Scientist: The target is a putative PemK from Actinomycetes: MIRGAVYRVDLGEARRGHEQRSRRYGLVLSPTDMAWSVATIVPTSTRAQPAVFRPEIELGGVPTRFLVDQLRSIDVRFLHGEPAYFLHREEFEEVEVAVSRYLGL

The starting binder is a nanobody, numbered sequentially rather than by an antibody scheme: QVQLVESGGGLVQTGDSLRLSCAASGRIDDNYILGWFRQAPGKERELVAAIVIYYGATYYADFAKGRFTISRDNAKNMLYLRMSSLKPEDTAVYYCAAESGRITLSRPENYDYWGQGTQVTVSS

Computed backbone of the complex, before any changes:
């Protein structure tokens, strides 16, 4: 898992019923190159309500909110394939600031 | 804008090592992804390795893991691919490529700039 990369996230184990698997992405914040079974992610959504702690960044031309308030750790097996996107430096820094502010750091 | 020139290809034997170089000219900033692709006769161009400059992260195709190393010299604007334990199936034209779009690393169509390629031939 690469810090700063956005991966597809399969939320099948986290859902009950007909949750739309395969439509969500997560930005990895945990360190790159850790031999670890868990990654810490910021989930994304194109439909979530706006908030000051939900930076909006275009991914592939689509405005996408980074849900800092839903920061979570997941099993790396839920992160599928190669990275779908990488945030530019300025964009990643915006999310880092939002995480820091949200967590009081 | 960005020009890429590969060098270092040639004929080698199975088990040999070889280092490919890519000289970049023009403006390449932290938001670029730099990659090596290869294309064997009759096959599609495929990703070998990439560097995501800002994050300092490297990505390798499965066939390259443990045998190939991508690296960059920022001061000289050079990209390298060190290939070891070469096999006949590594025979291909190798291309240096650059993109600023930040979309899927492995798709050649996402890369904006390409070198002319350098031939690597691995004999048995």

Where do they meet?

Colleague: The site centers on the target's stretch from E82 to E93, running through loop, strand and helix, with its N-terminal residues alongside. All three of the binder's CDR loops touch it. Every structure and binding effect here is computed, not measured. Each mutant is compared with the reference, the best design so far.

Scientist: In CDR2, the binder's Y54 lies against target R89. What does Y54W do?

Colleague: It is predicted to impair binding. No reliable pose emerges, so the cause is uncertain, but the larger indole may not fit where the tyrosine ring does.

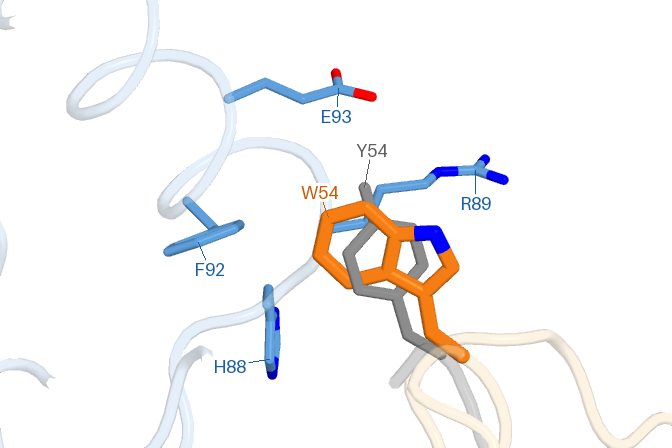
Y54W near target R89, F92 and E93, with the old side chain gray, the new one orange and target residues blue. Dashes in these pictures mark polar contacts in a single prediction; the description keeps to bonds found in a majority of the models.

Scientist: And Y54E, putting an acid beside that arginine?

Colleague: Computed binding goes down, again without a trustworthy pose. A salt bridge looks plausible on paper, but glutamate gives up the ring's flat surface and may be repelled by target E93.

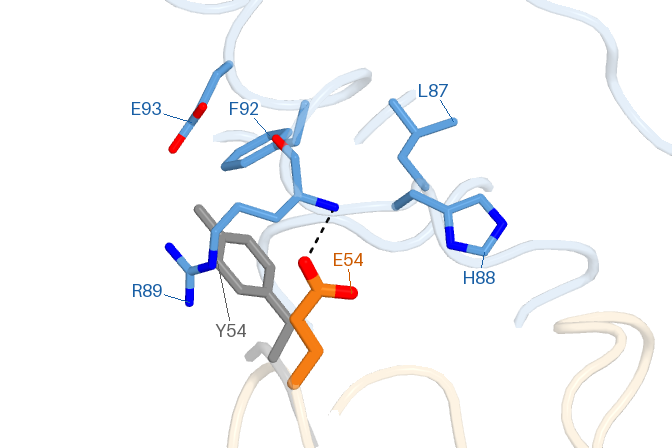
Y54E with target H88, R89, F92 and E93.

Scientist: R102 in CDR3 pairs backbones with target F86, touches F86 and H88, hydrogen-bonds to H88 and forms a salt bridge with E91. How does R102W fare?

Colleague: Predicted binding weakens, and the complex is too uncertain to read contacts from. A rigid, bulky ring may be hard to accommodate where the backbones come so close.

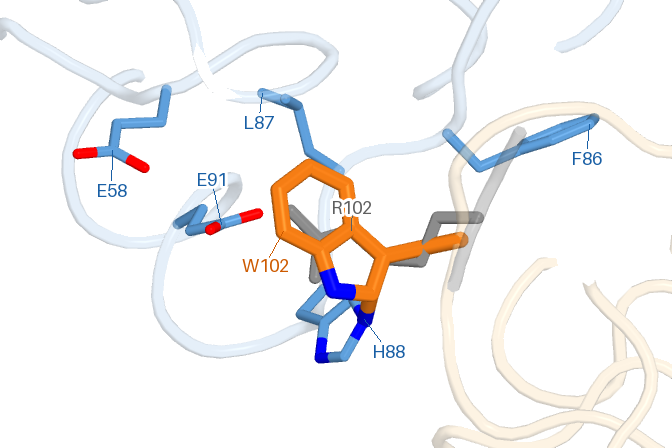
R102W with target F86, H88 and E91.

Scientist: V52 in CDR2 rests on target F86. What about V52I?

Colleague: That is predicted to improve binding, so it becomes the reference. Isoleucine touches the same phenylalanine, and its extra carbon probably fills the space beside the ring more snugly.

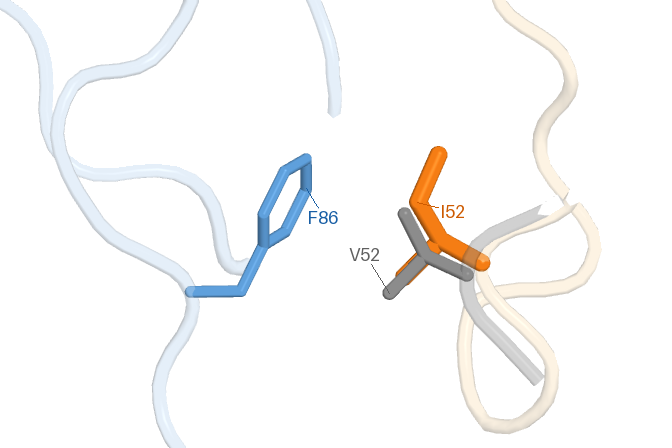
V52I beside target F86.

Scientist: D30 in CDR1 makes a salt bridge with target R89. Suppose we take D30W?

Colleague: Computed binding drops sharply, and no dependable pose remains. Tryptophan cannot supply the negative charge that pairs with the arginine, and its bulk may add to the trouble.

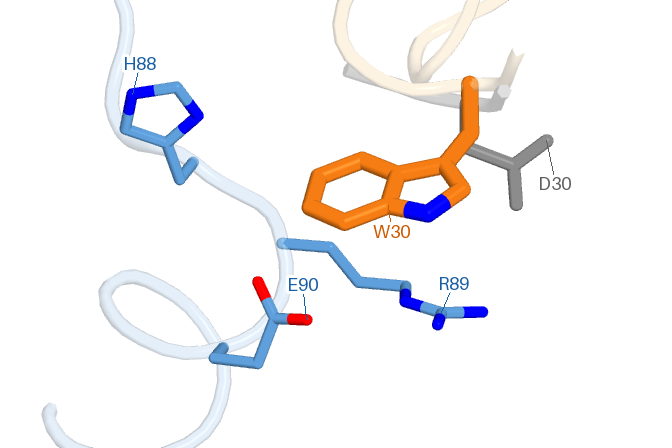
D30W with target H88, R89 and E90.

Scientist: L105 in CDR3 also leans on target F86. What happens with L105P?

Colleague: Predicted binding is about the same, so leucine stays. Proline still touches F86, while binder Y59 gains a hydrogen bond to target E82, I103 meets Y85, and T104 bonds to the backbone of P83. The loop seems to accommodate it, with no net benefit.

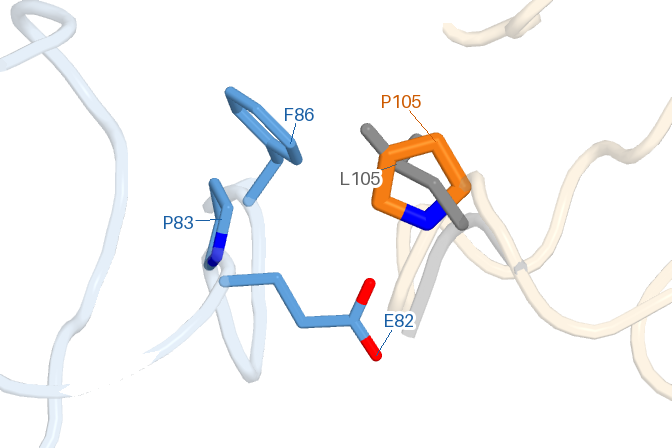
L105P with target E82, P83 and F86.

Scientist: Back to R102, with its hold on target F86 and H88 and its bridge to E91. What about R102L?

Colleague: Computed binding goes up, and this is the new reference. The salt bridge disappears, but leucine keeps the backbone bond and lies against both rings. Binder I103 picks up target Y85, and T104 shifts its packing from E82 to A84. Compact nonpolar contact with the rings is apparently worth more than the charge pair.

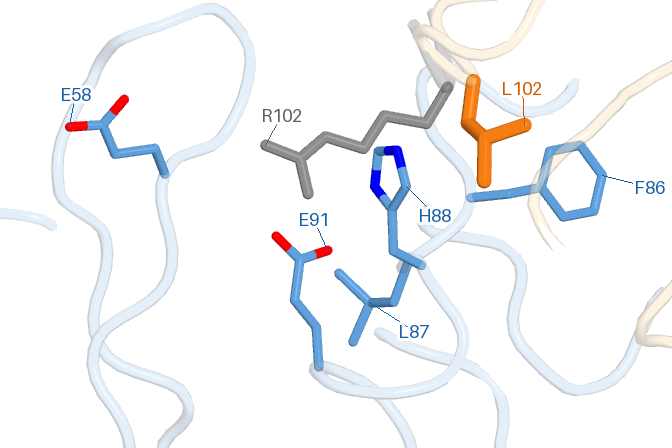
R102L with target F86, H88 and E91.

Scientist: T104 now touches target A84 and pairs with its backbone. What does T104R give?

Colleague: There is no real change in computed binding, and threonine is retained. Arginine preserves both interactions but comes near the like charge of target R8, and binder L105 loses touch with P83. The backbone bond needs no particular side chain, which may explain the tolerance.

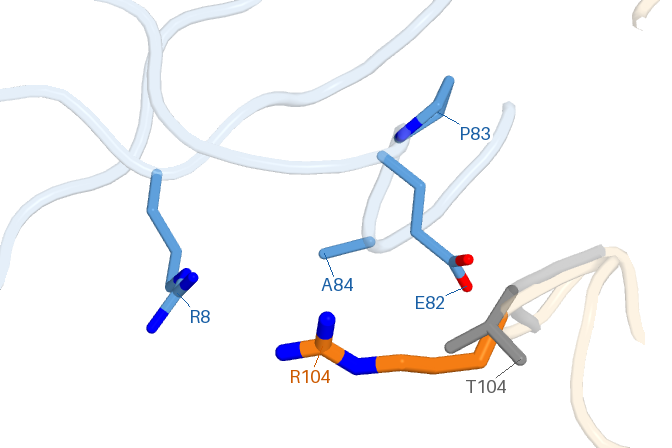
T104R with target R8, E82, P83 and A84.

Scientist: N31 in CDR1 sits against target H88 and hydrogen-bonds to E90 and the backbone of R89. How about N31Y?

Colleague: It is predicted to impair binding severely, with no credible pose. Asparagine's short amide suits closely spaced polar partners, and a tyrosine probably overshoots them.

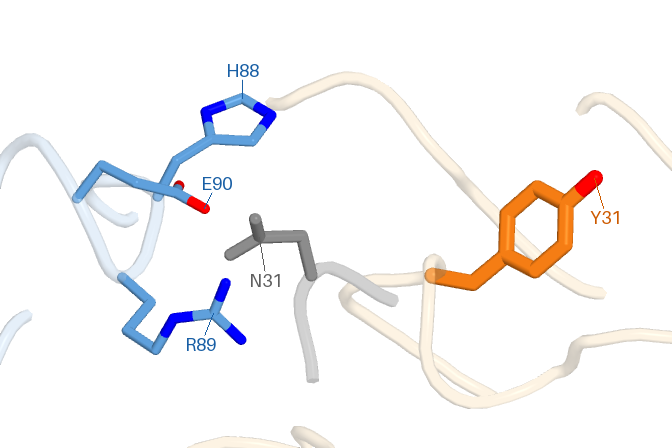
N31Y laid onto the earlier design's pose, with target H88, R89 and E90.

Scientist: G101 in CDR3 only grazes target H88. And G101I?

Colleague: Computed binding falls steeply. Isoleucine makes hardly any contact with H88 either, and binder I33 comes away from target F86. The loop may need glycine's small size or backbone freedom.

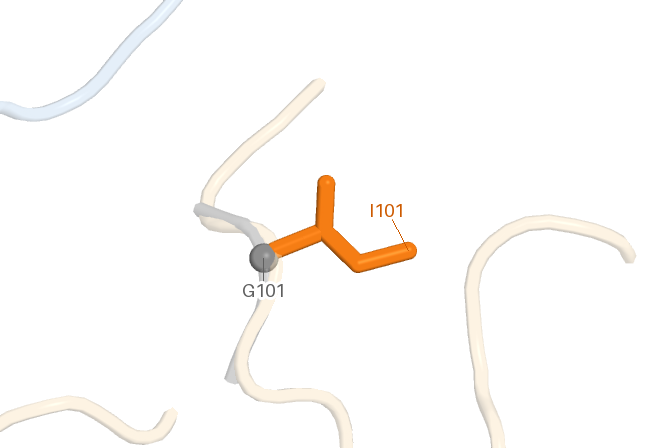
G101I, with no target residue close enough to be drawn.

Scientist: E99 in CDR3 has no lasting contact with the target. What comes of E99Q?

Colleague: The mutation is predicted to improve binding and joins the reference. Glutamine makes no steady contact either, but the surroundings shift. Binder T104 now touches target E82, and the backbone of L105 bonds to it, while Y59 leaves E82, T104 stops packing against A84, and L105 leaves P83. Removing a negative charge near an acid-rich site may help, or the loop may settle differently. The contacts don't decide it.

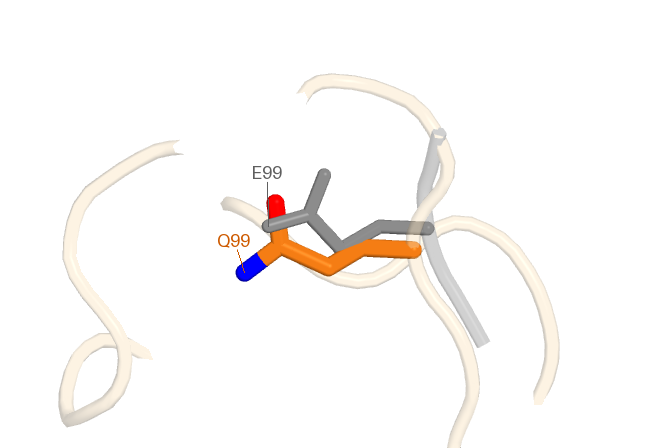
E99Q, with no target residue within drawing range.

Scientist: Next door, S100 hydrogen-bonds to target H88 through its backbone. What about S100T?

Colleague: Computed binding holds about level, so serine remains. The bond survives, and binder D30 adds some packing against target R89. With the main chain making the contact, an extra methyl seems to matter little.

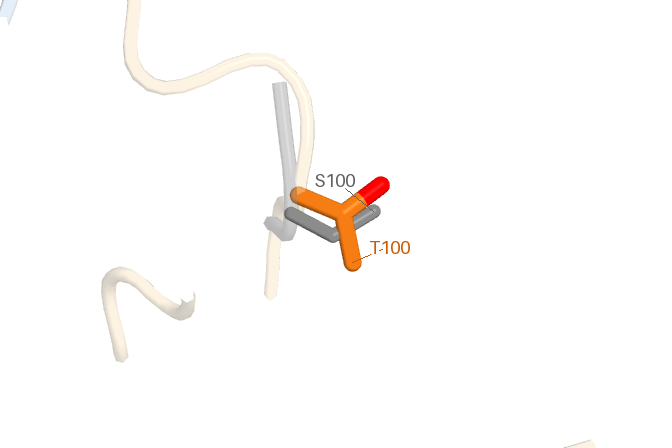
S100T, with no target residue near enough to show.

Scientist: D30 still bridges to target R89. How does D30W do in the present reference?

Colleague: Predicted binding is again far weaker, with no convincing pose. The intervening CDR3 mutations don't rescue it, consistent with a local need for the small, charged side chain.

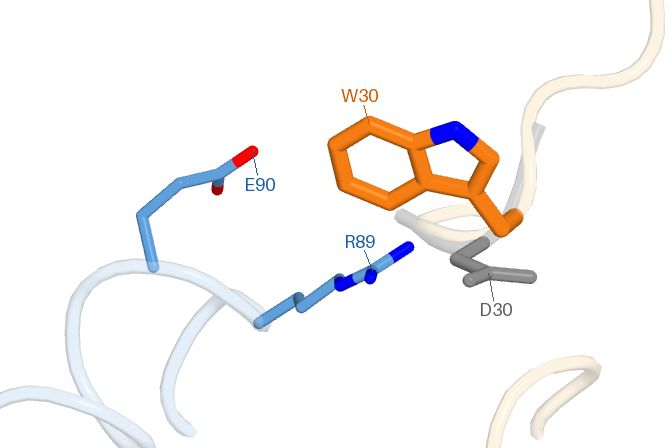
D30W laid onto the earlier design's pose, with target R89 and E90.

Scientist: Y54 now hydrogen-bonds to target E93 as well as lying against R89. What does Y54E do here?

Colleague: Computed binding goes down a long way, and the pose is unresolved. Glutamate would replace a hydrogen-bond donor with a charge that repels E93. Since tryptophan also fares poorly in the earlier design, tyrosine's particular size and hydroxyl may both count.

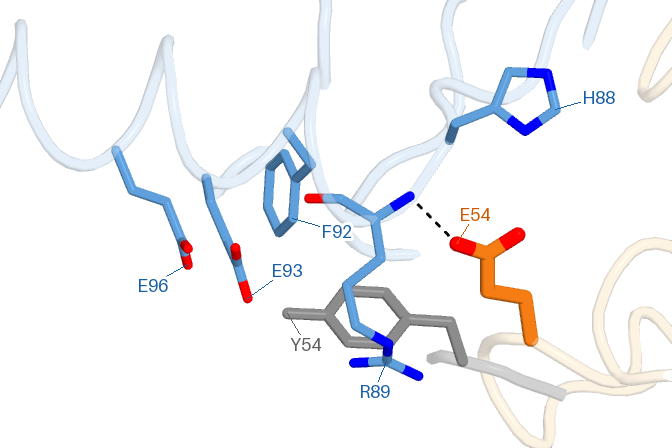
Y54E with target R89, F92, E93 and E96.

Scientist: Its neighbor Y55 contacts target R3, G4, F86 and F92, and bonds to the backbone of L87. What about Y55D?

Colleague: A large loss of binding is predicted, and the binder finds no reliable placement. The tyrosine links the target's N-terminus to its strand and helix. Aspartate is probably too short to do that, and would put a charge among aromatic rings.

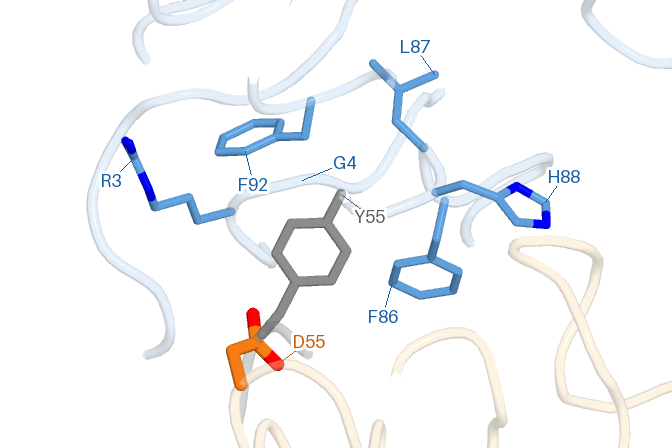
Y55D laid onto the earlier design's pose, with target R3, G4, F86, L87 and F92.

Scientist: S106 in CDR3 hydrogen-bonds to target E82 through both backbone and side chain. And S106Y?

Colleague: That is predicted to impair binding greatly. Tyrosine merely rests against E82, and both bonds vanish, along with the one from binder L105's backbone. Serine's smallness likely lets the loop close around the carboxylate.

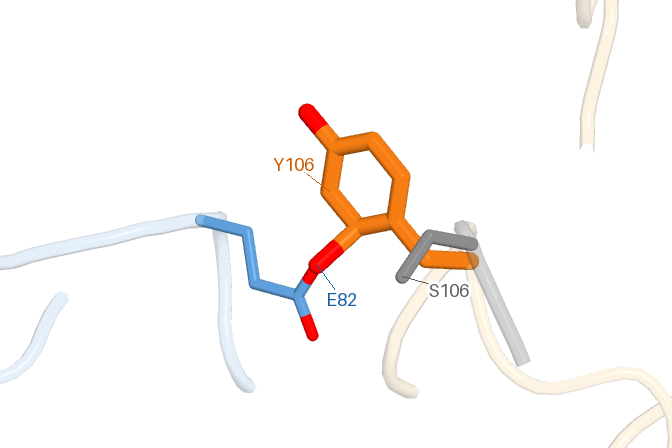
S106Y beside target E82.

Scientist: I52 sits on target F86. What happens with I52T?

Colleague: Computed binding drops substantially. Threonine still reaches F86, and binder A57 touches target I2, but S100 loses its bond to H88. Taken with valine's result, this suggests the position rewards nonpolar bulk, which the smaller, polar threonine lacks.

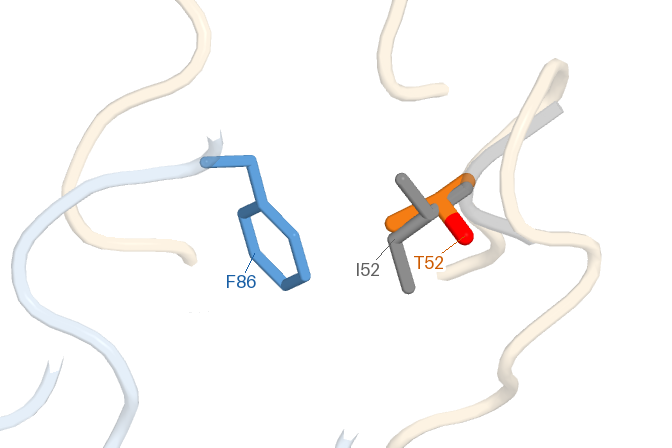
I52T beside target F86.

Scientist: L102 pairs backbones with target F86 and lies against F86 and H88. How does its isomer do, L102I?

Colleague: Predicted binding is much weaker. Isoleucine keeps those contacts, yet the backbones of binder L105 and S106 lose their bonds to target E82. Branching next to the main chain may nudge the loop out of position, so shape seems to matter as well as hydrophobicity.

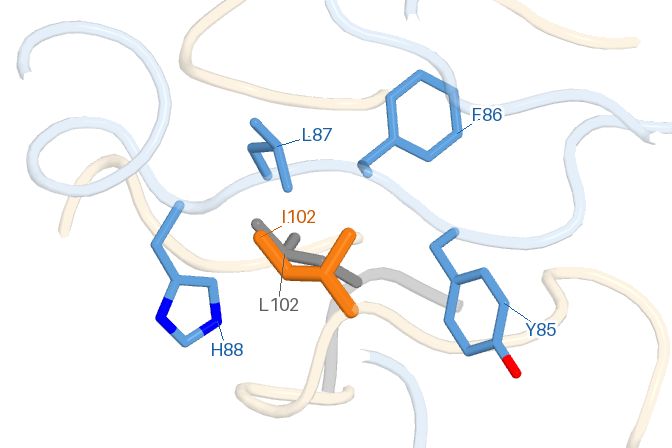
L102I with target Y85, F86, L87 and H88.

Scientist: And L102R, putting arginine back against those same rings?

Colleague: Computed binding goes down markedly. The salt bridge to target E91 returns, the F86 and H88 contacts persist, and binder A57 touches target I2, but L105 loses its bond to E82. Leucine appears to seat this loop better than the other residues tried here.

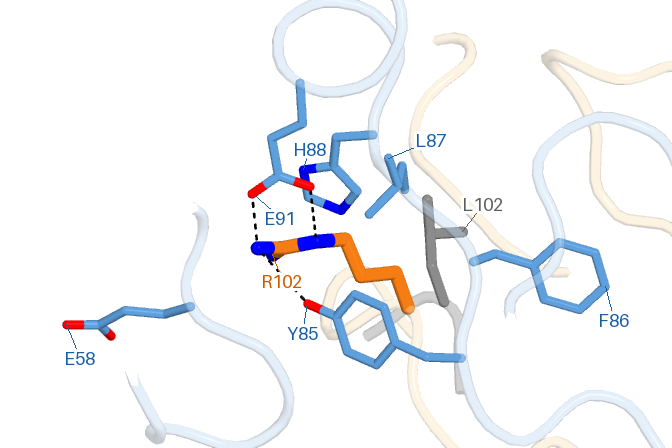
L102R with target F86, H88 and E91.

Scientist: Which design is best overall?

Colleague: V52I/E99Q/R102L, which has a confidently modelled interface and is predicted to bind far better than the start: QVQLVESGGGLVQTGDSLRLSCAASGRIDDNYILGWFRQAPGKERELVAAIIIYYGATYYADFAKGRFTISRDNAKNMLYLRMSSLKPEDTAVYYCAAQSGLITLSRPENYDYWGQGTQVTVSS

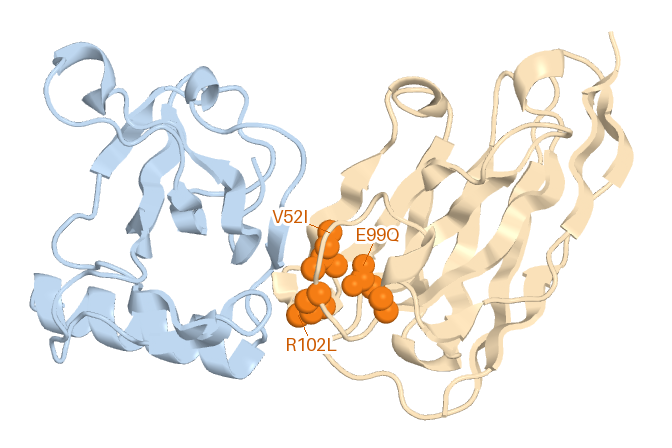
The final complex, with the target pale blue, the binder pale orange and side chains that differ from the start as orange spheres.

Scientist: So what does this target want from a binder?

Colleague: The predictions favor a close nonpolar fit around target F86, which binder positions 33, 52, 55, 102 and 105 surround. Isoleucine does best at 52 and leucine at 102, even at the cost of a salt bridge. CDR3 also pairs with the target's backbone through 102 and 104.

Around that core they favor tyrosines at 54 and 55, aspartate at 30 for target R89, asparagine at 31 for E90 and the R89 backbone, and serine at 106 for E82. With little direct contact, glycine is preferred to isoleucine at 101, and glutamine to glutamate at 99. Positions 100, 104 and 105 tolerate the mutations tried, without gain.

They disfavor large aromatics at 30, 31, 102 and 106, tryptophan at 54, acids in place of the CDR2 tyrosines, threonine at 52, and changes at 102 that loosen the loop's hold on target E82.